Nanobody Variants Against a Streptomyces DUF3060 Protein

The nanobody covers a patch of strands and loops on the DUF3060 domain-containing protein of Streptomyces tanashiensis, where hydrophobic side chains lie alongside positively charged ones. All structures and binding outcomes here are computed predictions, not measurements.

Target sequence: MAVDASRLTHTCAAADSVKVTAESAKVTLLGACASVVVEGLNNRLWVTATKVLEFTLFSEDNVAFCRSFPDDVTVMGLRNLPIACRER

Starting binder: EVQLVESGGGVVQPGRSLRLSCAASGFTFSKYSMHWVRQAPGKGLEWIGNIDSSGDTDYNPSLKSLVTISRDDSTNTLYLQMNSLRAEDTAIYYCARFGGPDGYGRDPDAPVYWGKGTLVTVSS

The predicted pose of the binder on its target:
């Protein structure tokens, strides 16, 4: 099955909570989010800053490239990974 | 073809040190940031840290005092030095290449390559 990757860009306000439920999406989160929750498959996220980052039990194969590594990180599910990635 | 092969794992006593290696091939190793990741039994993946093409390192704050990442561009080899090992450091350790070559900016589309891992068991 051929699945086109979607691209989304969202600029967080300080109180924003973002939930990513997509499949094979490329998501850019600018600014500082209050929380980012990933519950999806094979997504790639660029996260400038968030206080909370969670990969739920139902999420698989997601990678979050964090400019600033979050203070509160929960990694559940299968093969999900937050990493630090300066300016990249 | 990009290949990453980890080695150096094994059984080690608590308090000891261990150095893991990752042999890289199929790409210009010296131009890429390289990463170490681990997975303890029954746990999710944990990012350990990276080293960029200039040799600058970044570490998971929870592990910073315990690990050192280095690279040898002449042998295309990535290293992870672990000190004062504890039982909770028991895990499969992977090297990985995330993203494109350094200097190309932010690219969430870049492919991800993993090694197959090397098992470290910390046991008395």
């Amino acid at each position: 099955m051929a699945v086109d990757a979607s691209r989304l860009t969202h600029t967080c306000a300080a109180a924003d909570s973002v939930k990513v439920t997509a499949e094979s999406a490329k998501v850019t989160l600018l600014g500082a989010c209050a929380s980012v929750v990933v519950e999806g498959l094979n997504n790639r996220l660029w996260v400038t800053a968030t206080k909370v980052l969670e990969f739920t039990l139902f999420s698989e194969d997601n990678v979050a490239f964090c400019r600033s590594f979050p203070d509160d990180v929960t990694v559940m599910g299968l093969r999900n990974l937050p990493i630090a990635c300066r300016e990249r | 073809e990009v290949q990453l092969v980890e080695s150096g794992g094994g059984v080690v006593q608590p308090g000891r040190s261990l150095r893991l290696s990752c042999a890289a091939s199929g790409f210009t190793f010296s131009k890429y940031s390289m990463h170490w990741v681990r997975q303890a039994p029954g746990k999710g993946l944990e990012w350990i840290g990276n080293i960029d093409s200039s040799g600058d390192t970044d570490y998971n704050p929870s592990l910073k005092s315990l690990v050192t990442i280095s690279r040898d561009d002449s042998t295309n080899t990535l290293y992870l030095q672990m000190n004062s090992l504890r039982a909770e450091d028991t895990a499969i350790y992977y090297c990985a290449r995330f993203g494109g070559p350094d200097g190309y900016g932010r690219d969430p589309d870049a492919p991800v390559y993993w090694g197959k891992g090397t098992l470290v068991t910390v046991s008395s």

Numbering is sequential along each chain. Initially, the binder's framework residues V37, L45, W47, N60, P61 and W114 cover target F69, R79, L81, I83 and A84, while its CDR2 and CDR3 loops add salt bridges and further packing. Each candidate is made from, and compared with, the reference, meaning the best design so far. Replacements are always in the binder.

Q: How does D52T+D109E alter the predicted interaction?

A: It is essentially unaltered, so the reference stays. In CDR2, T52 gives up a faint contact with target R88. In CDR3, the longer E109 keeps the salt bridge to target R7 and adds one to K26, without evident net benefit.

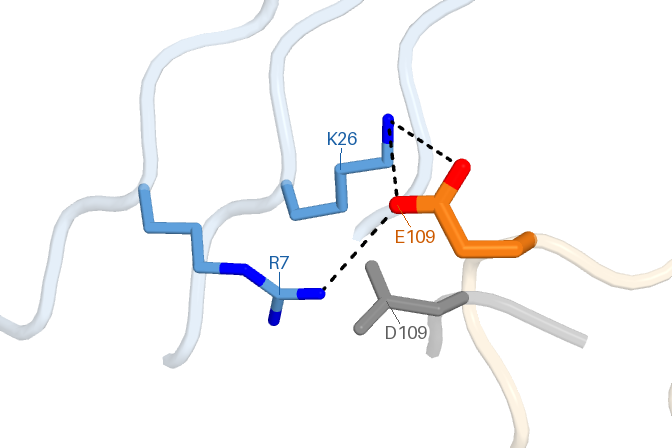
D109E near target R7 and K26, with the old side chain gray, the new one orange and target residues blue. Dashes in these pictures mark polar contacts in a single prediction; the description keeps to bonds found in a majority of the models.

Q: If the binder carried D52M+D56I+D109N, would modelled binding get stronger?

A: No, it is predicted to weaken, and no reliable binding arrangement emerges. Of the three aspartates removed, only D109 forms a salt bridge, with target R7. Its loss is a plausible but unisolated cause.

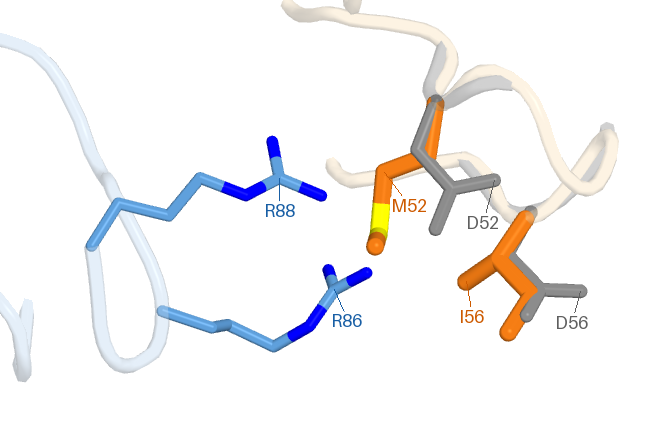
D52M and D56I laid onto the reference pose, near target R86 and R88.

Q: What effect does D52E have on computed affinity?

A: None is discernible, and the replacement is not kept. Position 52 merely trades a glancing contact with target R88 for one with R86, suggesting a peripheral role.

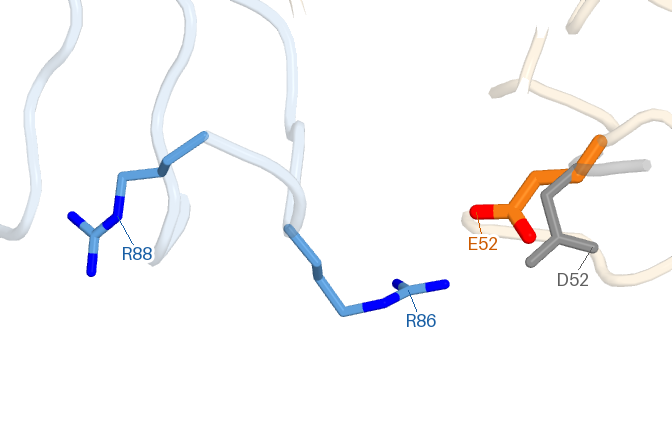
D52E beside target R86 and R88.

Q: Would you expect F98W+D102T to help the binder engage the target?

A: No, it should greatly hinder engagement, and the binder cannot be placed with confidence. In CDR3, F98 sits against target F65, L81 and I83, while D102 pairs with target R88. Crowding by tryptophan, the lost charge or both could be responsible.

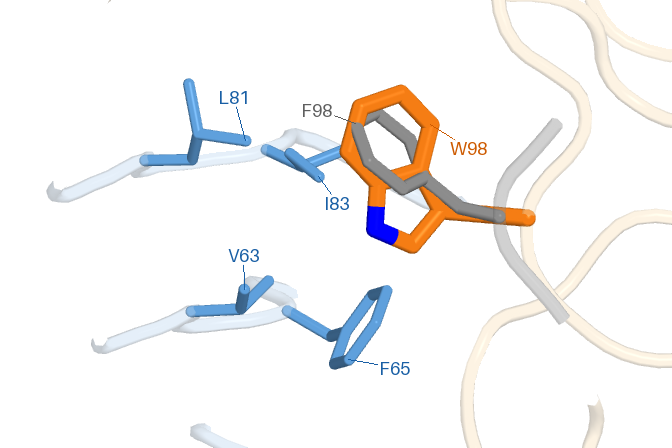
F98W among target V63, F65, L81 and I83.

Q: How does D52Y+D58R+D109T change the interaction?

A: The predicted interaction is diminished, and its geometry is uncertain. The salt bridges from D58 to target R86 and from D109 to target R7 both lose their acid, and the new arginine may repel target R86.

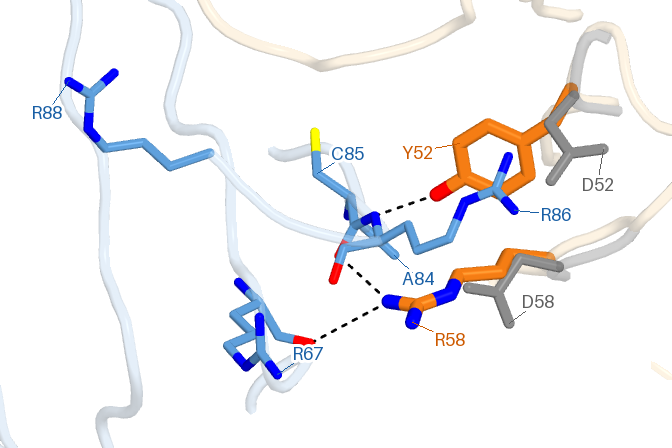
D58R and D52Y near target A84, R86 and R88.

Q: With R106F, would binding get stronger?

A: Yes, it is predicted to strengthen, and this becomes the reference. R106 in CDR3 rests against target W46, whereas phenylalanine contacts target W46, F65 and R88. A neutral ring probably suits this aromatic patch better than a positive charge near another arginine. Binder D109 also gains a salt bridge to target K26.

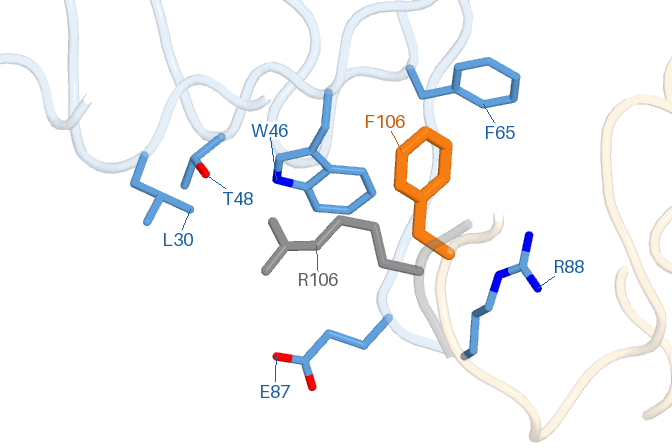
R106F among target W46, F65 and R88.

Q: How does G99W+Y104W+G105W affect affinity?

A: Predicted affinity falls sharply, with no dependable pose. These CDR3 positions offer only a light touch from G105 on target R88, so lost contacts explain little. Tryptophans may crowd the loop or prevent bends that glycine allows.

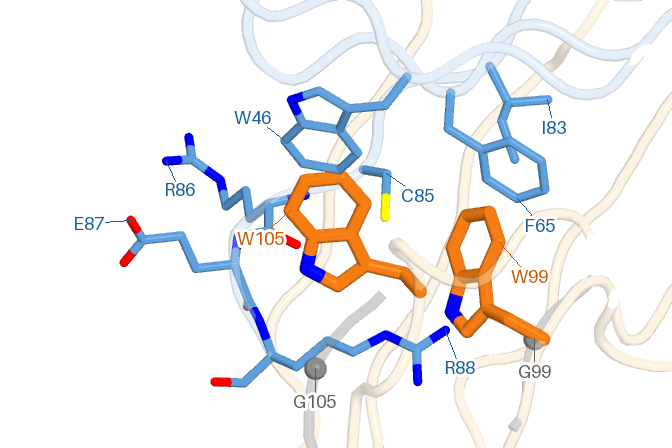
G105W and G99W laid onto the reference pose, near target F65, C85 and R88.

Q: Should G103Q+F106L+D109E help engagement?

A: No, it is expected to hinder it. L106 only grazes target W46, losing the ring's broader packing, and E109 pairs with target R7 but not K26. These losses seem to outweigh the gains, which include a salt bridge from D52 to target R86 and packing of P108 against target W46.

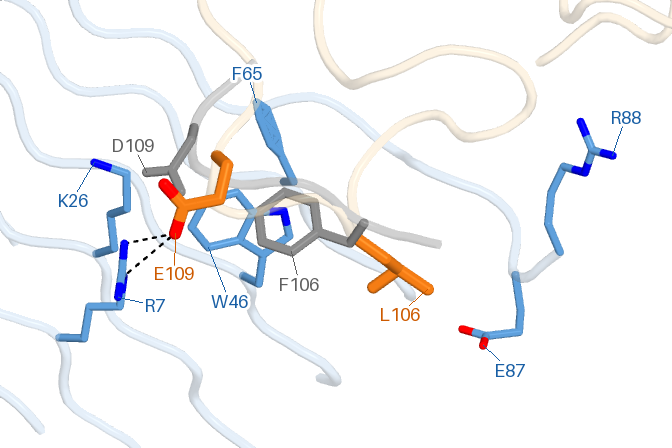
F106L and D109E with target R7, K26, W46 and F65.

Q: What does G99N+G105R+D109S do to the interaction?

A: The modelled interaction is diminished. S109 offers a hydrogen bond to target K26 in place of salt bridges to R7 and K26, while N99 and R105 make little or no contact. Binder W47 also loses target L81, and binder F98 loses target F65, so the cost may be spread out.

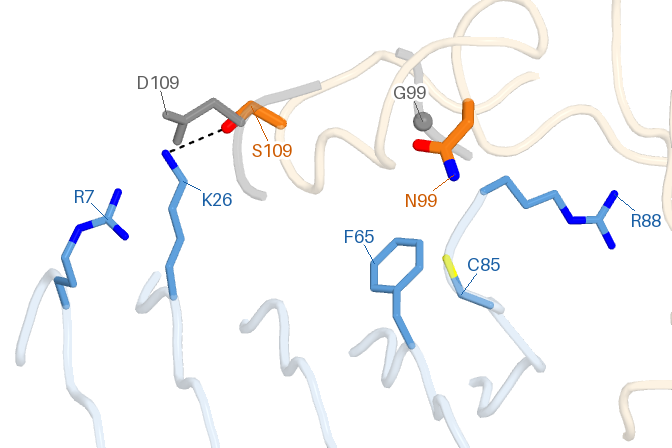
D109S and G99N with target R7, K26, F65 and C85.

Q: If the binder carried D109P, would it bind more strongly?

A: No, predicted binding weakens instead. Proline lies against target K26 but cannot form aspartate's salt bridges with target R7 and K26. Lost charge is a likely reason, though proline also constrains the backbone.

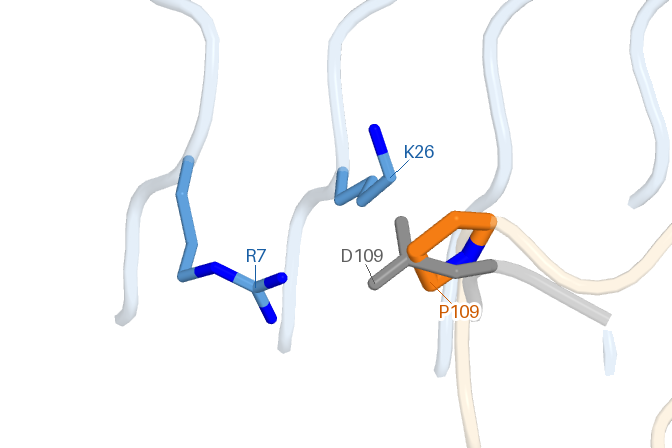
D109P beside target R7 and K26.

Q: What is the effect of G105P+D109I on affinity?

A: Computed affinity drops steeply, and the binder's placement is unreliable. Isoleucine cannot pair with target R7 and K26, and replacing a flexible glycine with proline may distort the loop near target R88.

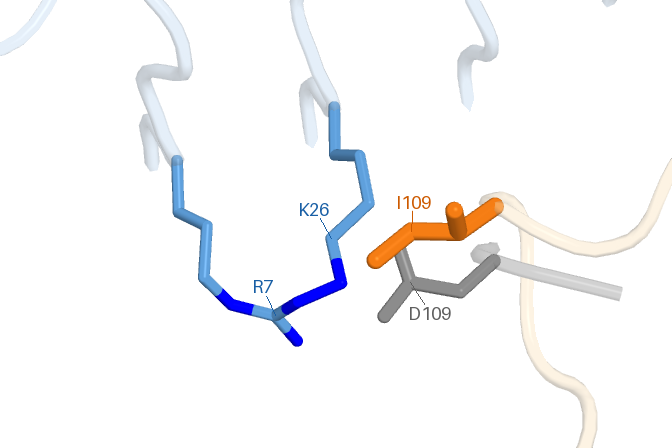
D109I beside target R7 and K26.

Q: Would you expect D109Q to aid engagement?

A: No, it should hinder it. Glutamine is polar but neutral, and it leaves target R7 and K26 without finding another stable partner. This lone replacement suggests that position 109 needs negative charge as well as polarity.

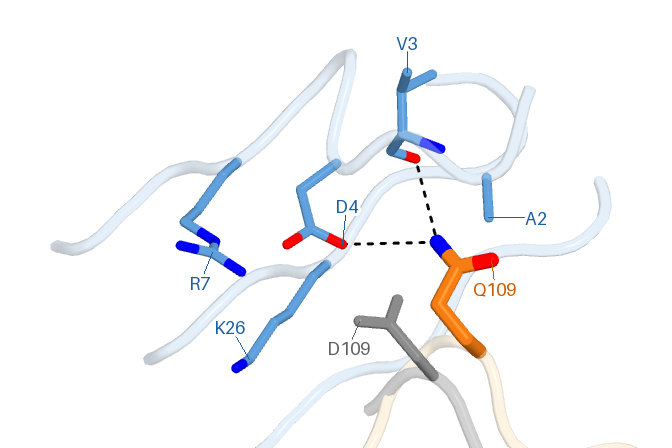
D109Q near target D4, R7 and K26.

Q: How does F98Y+Y104D alter the interaction?

A: The predicted interaction is enhanced, and both replacements enter the reference. Y98 keeps target L81 and I83 while exchanging F65 for V63. D104 brushes target C85 and E87, where tyrosine has no lasting contact, and brings negative charge toward an arginine-rich stretch. Binder P108 also gains packing against target R44. Neither replacement can be credited alone.

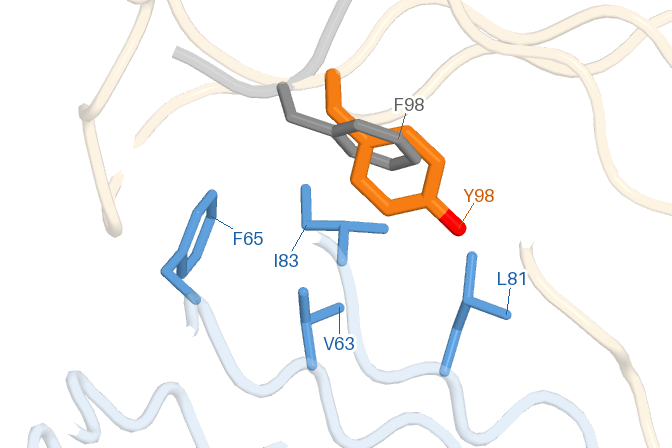
F98Y among target V63, F65, L81 and I83.

Q: Would T57Q+Y98F+P108E make binding stronger?

A: Yes, modelled binding strengthens, and all three are carried forward. In CDR2, Q57 turns a marginal contact with target R86 into a backbone hydrogen bond. E108 gives up target R44 but stays against K26 and forms a salt bridge with R7, plausibly complementing that basic patch. The restored F98 holds target L81 and I83 without V63, and D104 gains a hydrogen bond to the backbone of target R86. The individual contributions remain unresolved.

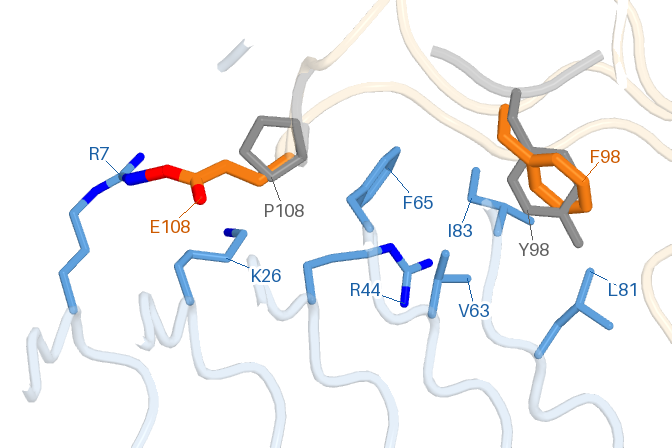
Y98F and P108E with target R7, K26, L81 and I83.

Q: What happens to affinity with N50E+D52K+F106W?

A: Predicted affinity decreases greatly, although W106 adds target L45 to the ring's existing contacts. E50 still skims target A84, and K52 loses a slight contact with target R86, which it may repel. Binder H35 loses target I83, and D104 loses its packing and backbone hydrogen bond with target R86. The larger ring or the new charges may unsettle the surrounding fit.

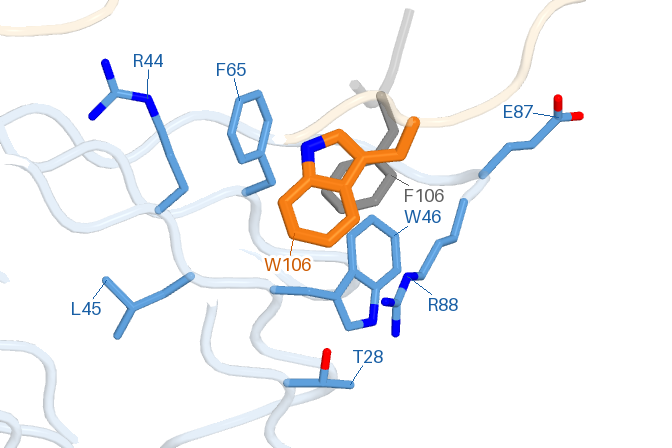
F106W among target L45, W46, F65 and R88.

Q: Is N50P+E108T+D109F likely to help the binder engage?

A: No, it is expected to hinder engagement severely, and no trustworthy complex emerges. Both acids facing target R7 and K26 disappear, and proline at 50 may additionally strain the start of CDR2.

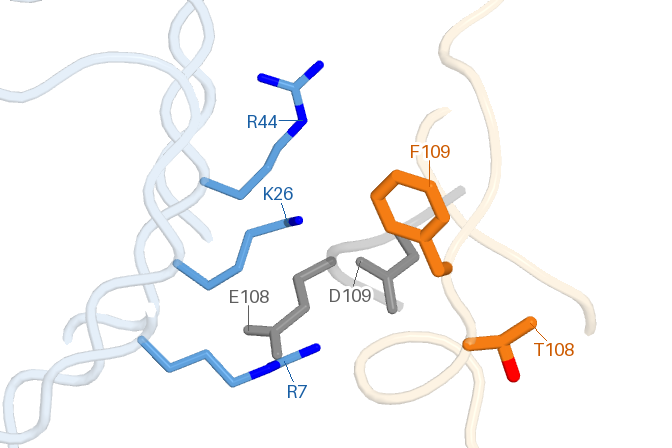
E108T and D109F laid onto the reference pose, near target R7, K26 and R44.

Q: How does D104M+D109Y affect the interaction?

A: The computed interaction is greatly diminished. In the reference, D104 forms a salt bridge with target R86 and hydrogen bonds to the backbone of R86 and E87, whereas methionine makes no consistent contact. Y109 hydrogen-bonds to target R7 and leans on K26, but loses both salt bridges. Removing charge pairing at two sites probably explains the drop.

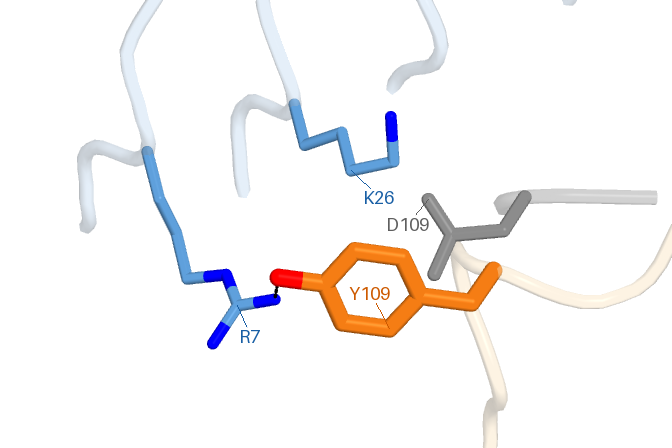
D109Y beside target R7 and K26.

The best design overall carries T57Q+Y104D+R106F+P108E relative to the start. It ranks far above the starting binder in predicted binding, and its interface is modelled with confidence.

Final binder: EVQLVESGGGVVQPGRSLRLSCAASGFTFSKYSMHWVRQAPGKGLEWIGNIDSSGDQDYNPSLKSLVTISRDDSTNTLYLQMNSLRAEDTAIYYCARFGGPDGDGFDEDAPVYWGKGTLVTVSS

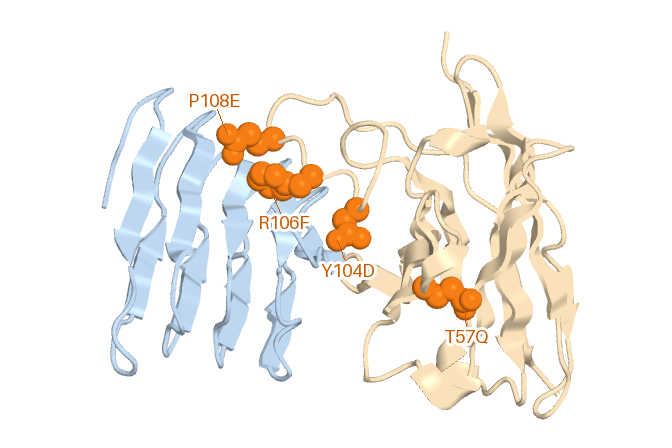
The final complex, with the target pale blue, the binder pale orange and side chains that differ from the start as orange spheres.

The predictions favor a binder that covers this target's hydrophobic residues and meets its basic ones with acids. Binder H35, V37, L45, W47, N60 and P61 form a surface against target F69, L81, I83 and A84. Position 98 adds an aromatic ring against target L81 and I83, with phenylalanine and tyrosine both appearing in improved candidates. At 106, phenylalanine is favored over arginine against target W46, F65 and R88.

Around this core, the favored design directs Q57, D58 and D104 toward target R86, and E108 and D109 toward target R7 and K26. Among the acids, the evidence is clearest at 109, where every candidate with a neutral residue fares worse. The predictions also discourage removing the other interface acids, placing tryptophan at 98 or 106, and replacing the glycines at 99 and 105, although these cautions rest on combined replacements.